# Binding a RelE/StbE-family toxin: a minibinder, mutant by mutant

The target was a type II toxin-antitoxin system mRNA interferase toxin of the RelE/StbE family, from the Parcubacteria group. The binder was an 83-residue minibinder.

Target sequence: MRFRTHPVFDKEYAKLRAGEKMRFKIRRELFLKEPFHPLLHTHPLQGKYDGYWSINVGGNLRALYKYETSDSIVFSKIGTHHELFGS

Starting design: MFYFLKKLAGMSKKEQIRYLKEFIKLLKDLPKQARAFERKILSSKGASAEYIEKDLAEIRELQEELQAALDYAKAMLRRVKKQ

The predicted pose of the binder on its target:
Amino acid sequence: MRFRTHPVFDKEYAKLRAGEKMRFKIRRELFLKEPFHPLLHTHPLQGKYDGYWSINVGGNLRALYKYETSDSIVFSKIGTHHELFGS
Amino acid sequence: MFYFLKKLAGMSKKEQIRYLKEFIKLLKDLPKQARAFERKILSSKGASAEYIEKDLAEIRELQEELQAALDYAKAMLRRVKKQ
């Protein structure tokens, strides 16, 4: 599994606390080996984010991604559940 | 863990052992990264005590979750080897 980051993701990521960045990096390595590991709570999204997927990065923090090919993804957004979904 | 068990069931015994060994190696490394970060936080004079406390709680919770995942994977490996 290969990954890239979208410029929007990069801007949101840059604003995170050091601990949030570390939690994402650790969860990303787990994701690249086992994208559906239970710790990640990986699931497809509907509505506004139709075609995107979500992983849990810890607490309320979520990372959204989209498949580019069957073997590559783009991390597209990162933020709290409230920031991403309004709740 | 239903998805993980389903994935293993589609592999041969040799493939299951190889996969579990590789996964265990990752699960041993990730907690080391979390502990190294924890030590860095504890030795730093960060800008906000409130943020430091939150980061510590969250990274420690992650360490516990990773340890549980590692224990489960090791148990799975032992089970597969005895089949």

The starting design laid three helices and a connecting loop on the target. Helix 1 and the start of helix 2 sat near the target's Phe36, Lys33, Glu34 and His37. Further along helix 2, Leu30, Gln33 and Phe37 covered a greasier patch that included the target's Met22, Ile26 and Leu30. Helix 3 ran beside three target arginines, Arg17, Arg23 and Arg27, and offered them acids at positions 55, 58 and 65.

All structures and outcomes here are computed, not measured: each sequence change was judged by how a structure prediction model rated the resulting interface. Each mutant is compared with the baseline, meaning the best design so far.

## L30F

Leu30, on the binder's helix 2, touched the target's Ile26, Glu29 and Leu30. This substitution swapped it for a larger, aromatic side chain. The mutant scored far below the baseline, which stayed unchanged. Phe30 still met the same three residues, so the contacts do not explain the drop; the ring's extra bulk may have fitted poorly.

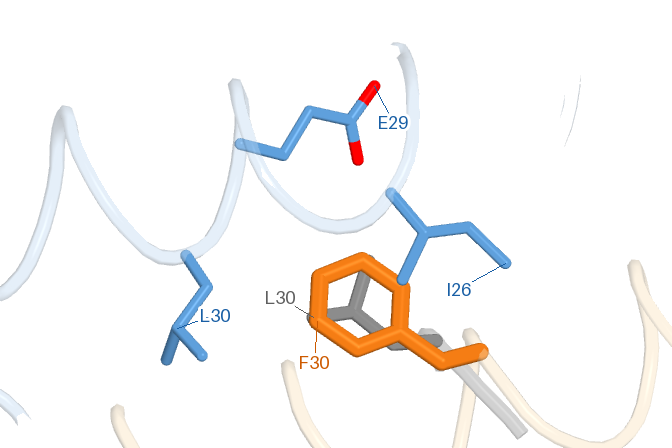
The L30F substitution, with the old side chain in gray, the new one in orange and the target's Ile26, Glu29 and Leu30 in blue. Here and below, any dashes link polar atoms that lie close in one sampled model; the text goes by what most predictions agree on, which may be fewer bonds.

## D55N

Asp55, on helix 3, formed a salt bridge with the target's Arg17 and a hydrogen bond to the backbone of Gly19. Asparagine is nearly the same size but uncharged. Predicted affinity was lower, and the baseline was kept. Asn55 held the hydrogen bond to Gly19 but lost the salt bridge, which suggests that the negative charge mattered beside Arg17.

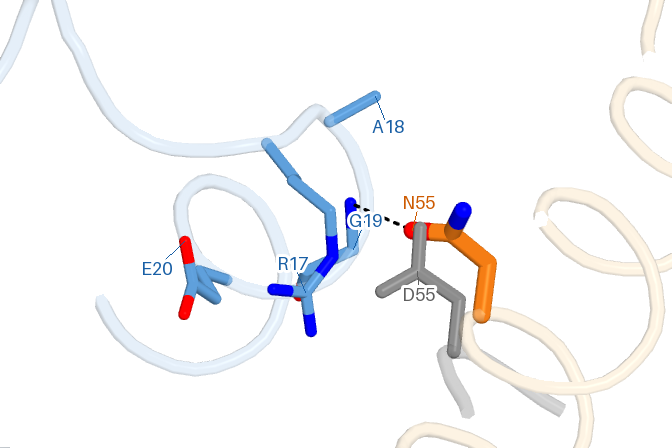
The D55N substitution near the target's Arg17, Ala18, Gly19 and Glu20.

## L66K

Leu66, on helix 3, made only light contact with the target's Ile26 and Leu39. The substitution put a long, positively charged chain there. The mutant came out far behind in the prediction, so Leu66 remained. Lys66 could not be placed with confidence; a charged group was probably a poor match for two greasy neighbors.

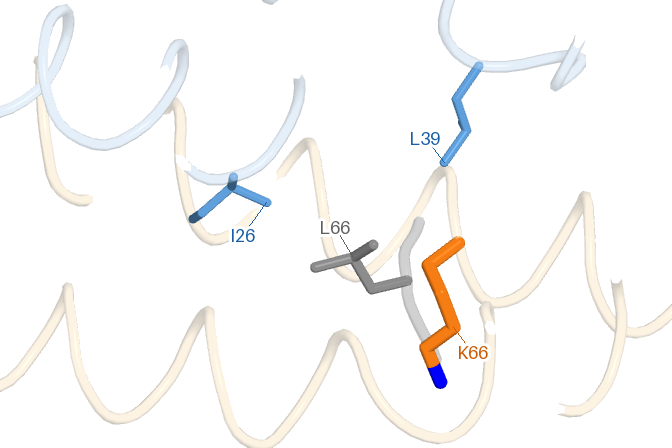
The L66K substitution near the target's Ile26 and Leu39.

## M1K, F23Y and D55E

Three substitutions came together. Met1 rested on the target's Pro38, Phe23 covered Leu30, Lys33, Glu34 and His37, and Asp55 held Arg17 and Gly19 as before. Predicted binding was weaker, and none of the three was carried forward. Lys1 merely grazed Pro38. Tyr23 gained a hydrogen bond to His37 but lost its other neighbors, while Glu55 paired with Arg17 and Arg23 but let go of Gly19. Narrower contact may have cost more than the new polar links returned, though the three effects cannot be separated.

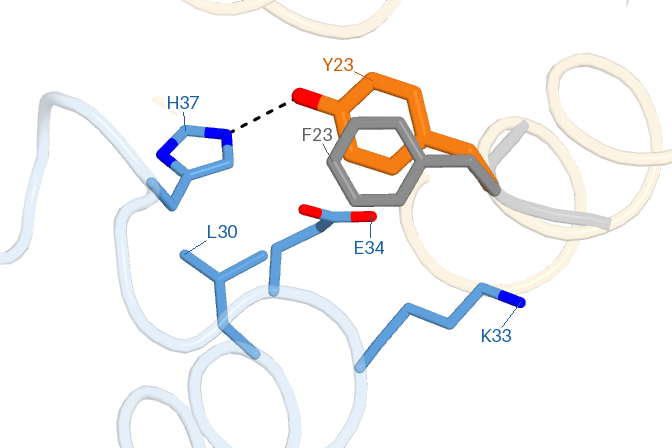
The F23Y substitution near the target's Leu30, Lys33, Glu34 and His37.

## E22N, F23Q and E65M

Glu22 formed a salt bridge with the target's Lys33, Phe23 covered its four-residue patch, and Glu65 paired with Arg27 while touching Leu39. All three were replaced by uncharged residues. This mutant is expected to have much reduced affinity, and the baseline stood. Asn22 had no lasting contact, Gln23 hydrogen-bonded to Glu34 and His37, and Met65 kept only Leu39. Two salt bridges went with the replaced acids, a plausible part of the loss, but no single substitution can be blamed.

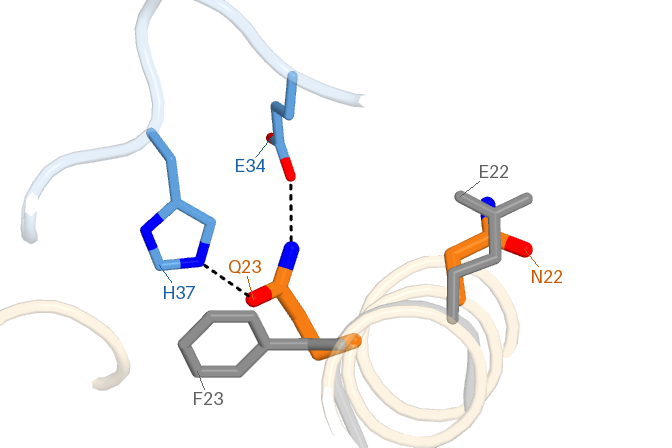
The F23Q and E22N substitutions near the target's Glu34 and His37, with the old binder laid onto the new pose.

## L66N

Leu66 was changed again, this time to a shorter, polar but uncharged residue. The old side chain had lightly touched the target's Ile26 and Leu39. Once more the score fell far below the baseline, and Leu66 stayed. Asn66 had no dependable position either. Since this residue carried no charge, polarity alone may be unwelcome here.

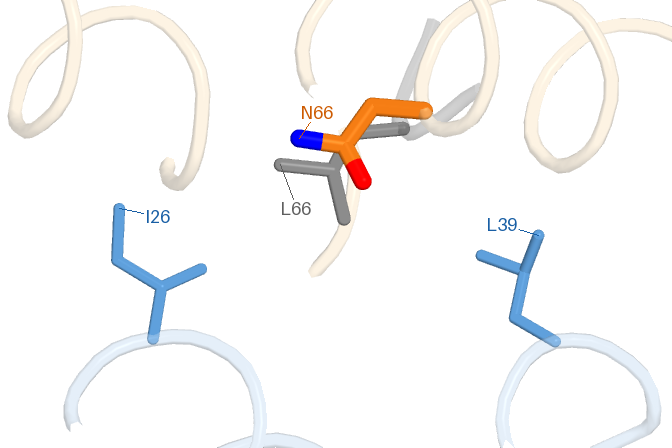
The L66N substitution near the target's Ile26 and Leu39.

## L62E

Leu62, on helix 3, lay against the target's Arg23 and Ile26. The substitution traded its greasy side chain for an acid. Predicted affinity was higher, and L62E became part of the new baseline. Glu62 formed salt bridges with Arg23 and Arg27 while still touching Ile26. The neighboring Glu61 also paired with Arg23, as Glu58 gave up its own link there. An acid between two arginines is a likely reason for the gain.

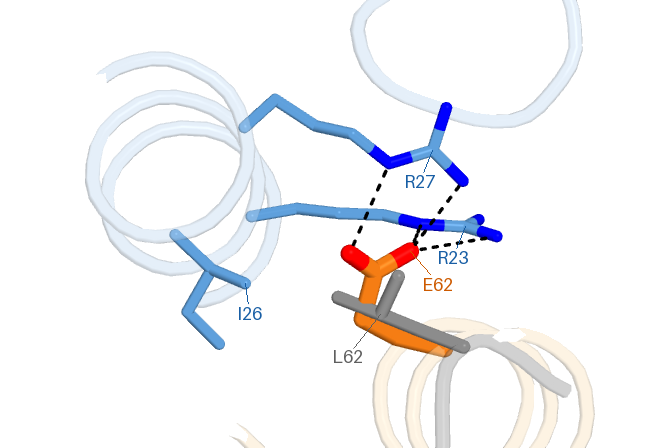
The L62E substitution near the target's Arg23, Ile26 and Arg27.

## K54Q, I59V and E62A

Lys54 lay along the target's Arg17, Ile59 brushed Met22 and Ile26, and Glu62 held its two new salt bridges. The substitutions removed both charges and trimmed the isoleucine. The mutant ranked behind the baseline in the prediction, so all three were dropped. Gln54 gained a hydrogen bond to Arg17, but Val59 only skimmed Met22, and Ala62 lost both salt bridges. That last loss is a reasonable suspect, though not an isolated one.

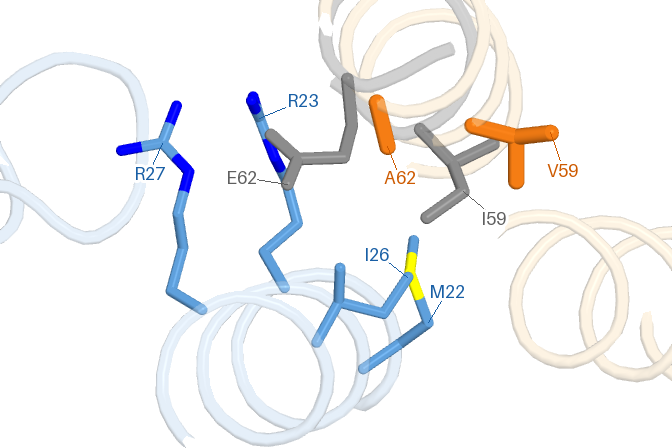
The E62A and I59V substitutions near the target's Met22, Arg23, Ile26 and Arg27.

## F23S, K54E and E58D

Phe23 still covered the target's Leu30, Lys33, Glu34 and His37. Lys54 sat against Arg17, a residue of like charge, and Glu58 paired with Arg17 but lay close to the acidic Glu20. Predicted binding was stronger, and all three substitutions joined the baseline. Ser23 kept just a hydrogen bond to Glu34, Glu54 lay against Arg17, and Asp58 kept its salt bridge while touching Gly19 and Arg23. Replacing a positive charge beside Arg17 with a negative one probably helped, but the trio was never split.

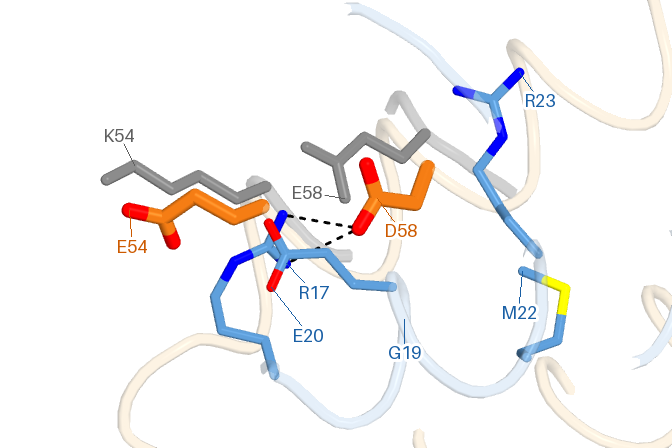
The E58D and K54E substitutions near the target's Arg17, Gly19, Glu20, Met22 and Arg23.

## Y51K, E62Q and E65L

Tyr51, in the loop before helix 3, packed against the target's Arg17. Glu62 and Glu65 each formed salt bridges with Arg23 and Arg27. This mutant scored far below the baseline, which was retained. None of the three new side chains settled into a confident position. Together they removed two acids and added a positive charge near arginines, which would be expected to weaken attraction; their separate shares are unknown.

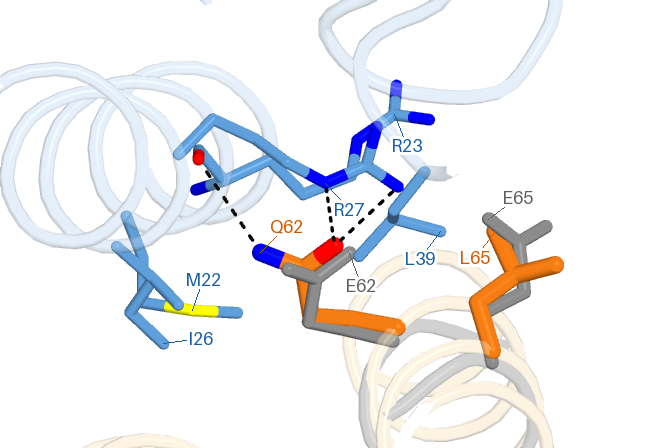
The E62Q and E65L substitutions near the target's Met22, Arg23, Ile26, Arg27 and Leu39.

## K40R

Lys40, on helix 2, had no lasting contact with the target. Arginine kept the positive charge. Predicted affinity was essentially unchanged, and the baseline kept its lysine. Arg40 found no steady partner either, which fits the flat result.

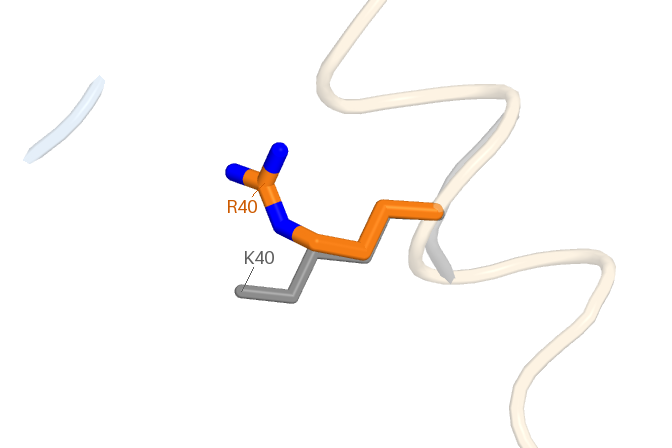
The K40R substitution, with no target residue close enough to be drawn.

## E65I

Here Glu65, with its salt bridges to the target's Arg23 and Arg27, was replaced alone, by a greasy residue. The substitution is expected to reduce affinity, and Glu65 was kept. Ile65 only skimmed Arg23, Arg27 and Leu39. Losing the charge pairing is the likeliest cause.

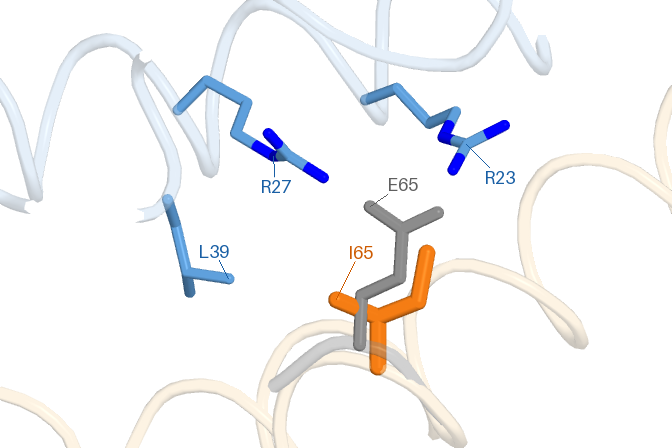
The E65I substitution near the target's Arg23, Arg27 and Leu39.

## K7R

Lys7, on helix 1, had no steady contact in the current baseline. The substitution preserved its charge. The mutant scored about level with the baseline, which was not changed. Arg7 did settle against the target's Phe36, and the binder's Tyr3 reached His43, yet these additions brought no clear predicted benefit.

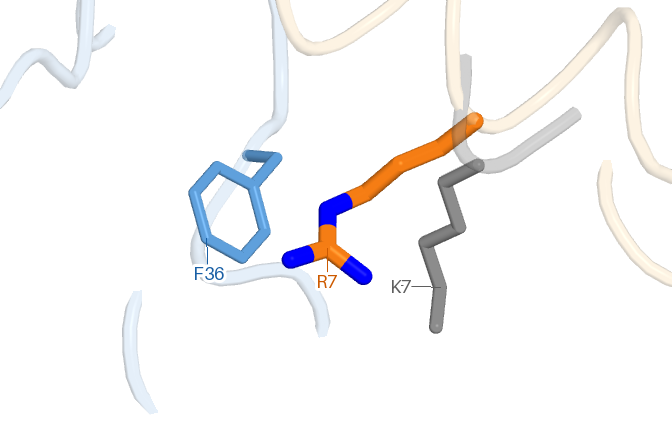
The K7R substitution near the target's Phe36.

## L27E, A34Q and E61V

Leu27 lightly touched the target's Leu30 and His37, Ala34 brushed Met22 and Ile26, and Glu61 formed a salt bridge with Arg23. Predicted binding was much weaker, and none of the substitutions was adopted. Glu27 hydrogen-bonded to His37, Gln34 merely grazed Ile26, and Val61 touched nothing steadily. The lost link to Arg23 may have contributed, but the combination hides each part.

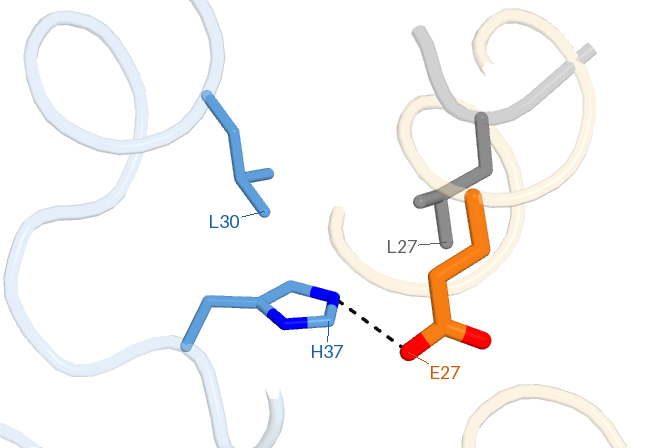
The L27E substitution near the target's Leu30 and His37.

## L26H

Leu26, on helix 2, packed against the target's Leu30 and Lys33. Histidine is more polar. The prediction put the two designs about even, and Leu26 stayed. His26 kept Lys33 but lost Leu30, and the binder's Gln33 lost a hydrogen bond to Glu29. Why these losses left the score level is not clear from the contacts.

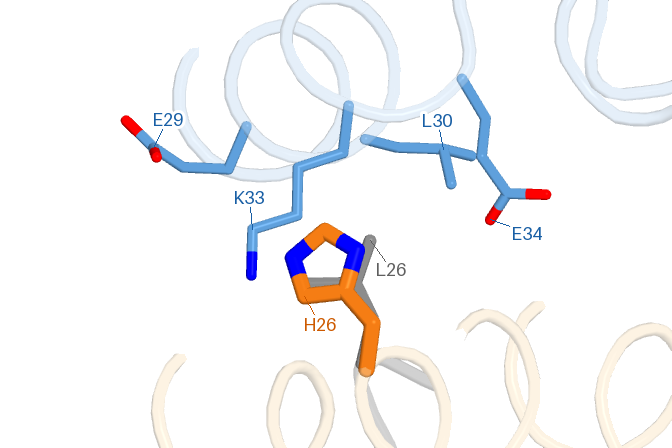
The L26H substitution near the target's Glu29, Leu30, Lys33 and Glu34.

## L30Q, Q33L and F37L

Leu30 touched the target's Ile26, Glu29 and Leu30; Gln33 packed on Ile26 and hydrogen-bonded to Glu29; Phe37 covered Ala18, Gly19 and Met22. The mutant came out far behind, leaving the baseline in place. Gln30 made only glancing contact, Leu33 lost the hydrogen bond, and Leu37 reached Met22 and Ile26 but not Ala18 or Gly19. Weaker greasy packing is a plausible cause, though shared among three changes.

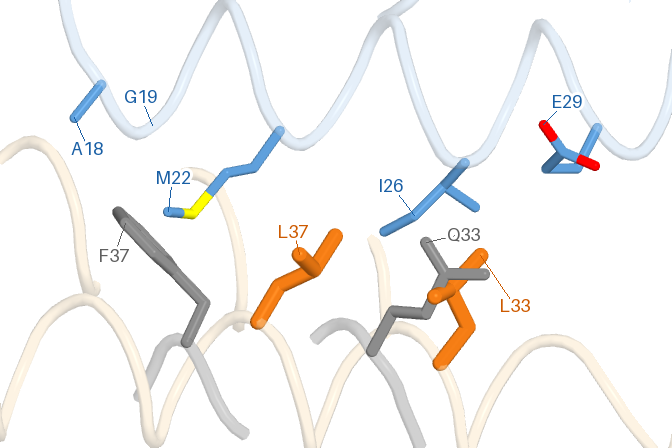
The F37L and Q33L substitutions near the target's Ala18, Gly19, Met22, Ile26 and Glu29.

## The best design

The best design overall was the last baseline, carrying F23S, K54E, E58D and L62E. Its predicted affinity was far higher than the starting design's.

Final design: MFYFLKKLAGMSKKEQIRYLKESIKLLKDLPKQARAFERKILSSKGASAEYIEEDLADIREEQEELQAALDYAKAMLRRVKKQ

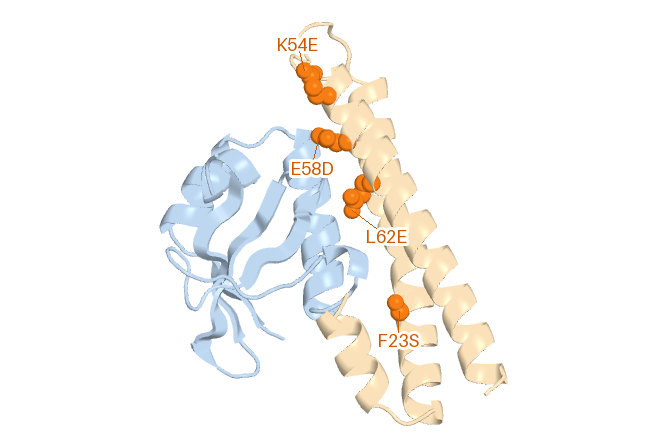
The whole final complex, with the target in pale blue, the binder in pale orange and the side chains that differ from the start as orange spheres.

## What this target wants from a binder

The predictions favor an acidic helix 3 facing the target's Arg17, Arg23 and Arg27. The clearest support comes from single substitutions: Glu62 improved on leucine, and Asp55 and Glu65 outscored asparagine and isoleucine. Aspartate at 55 also has Gly19 within reach. Glu54, Asp58 and Glu61 fit the pattern, but were tested only in combinations.

Between these charges and helix 2, the predictions favor greasy side chains of the right size. Leu66 should stay greasy near Ile26 and Leu39, since lysine and asparagine both scored far lower. Leu30 should not become phenylalanine, and glutamine looked poor there in a combination. Phe37 may matter for covering Ala18, Gly19 and Met22, but it was never tested alone.

Elsewhere there is more freedom. Positions 7, 26 and 40 each accepted one substitution with little predicted change, and serine at 23 was compatible with a better design. The main things to avoid are removing acids that face the arginines, adding positive charge near them, and placing polar groups at position 66.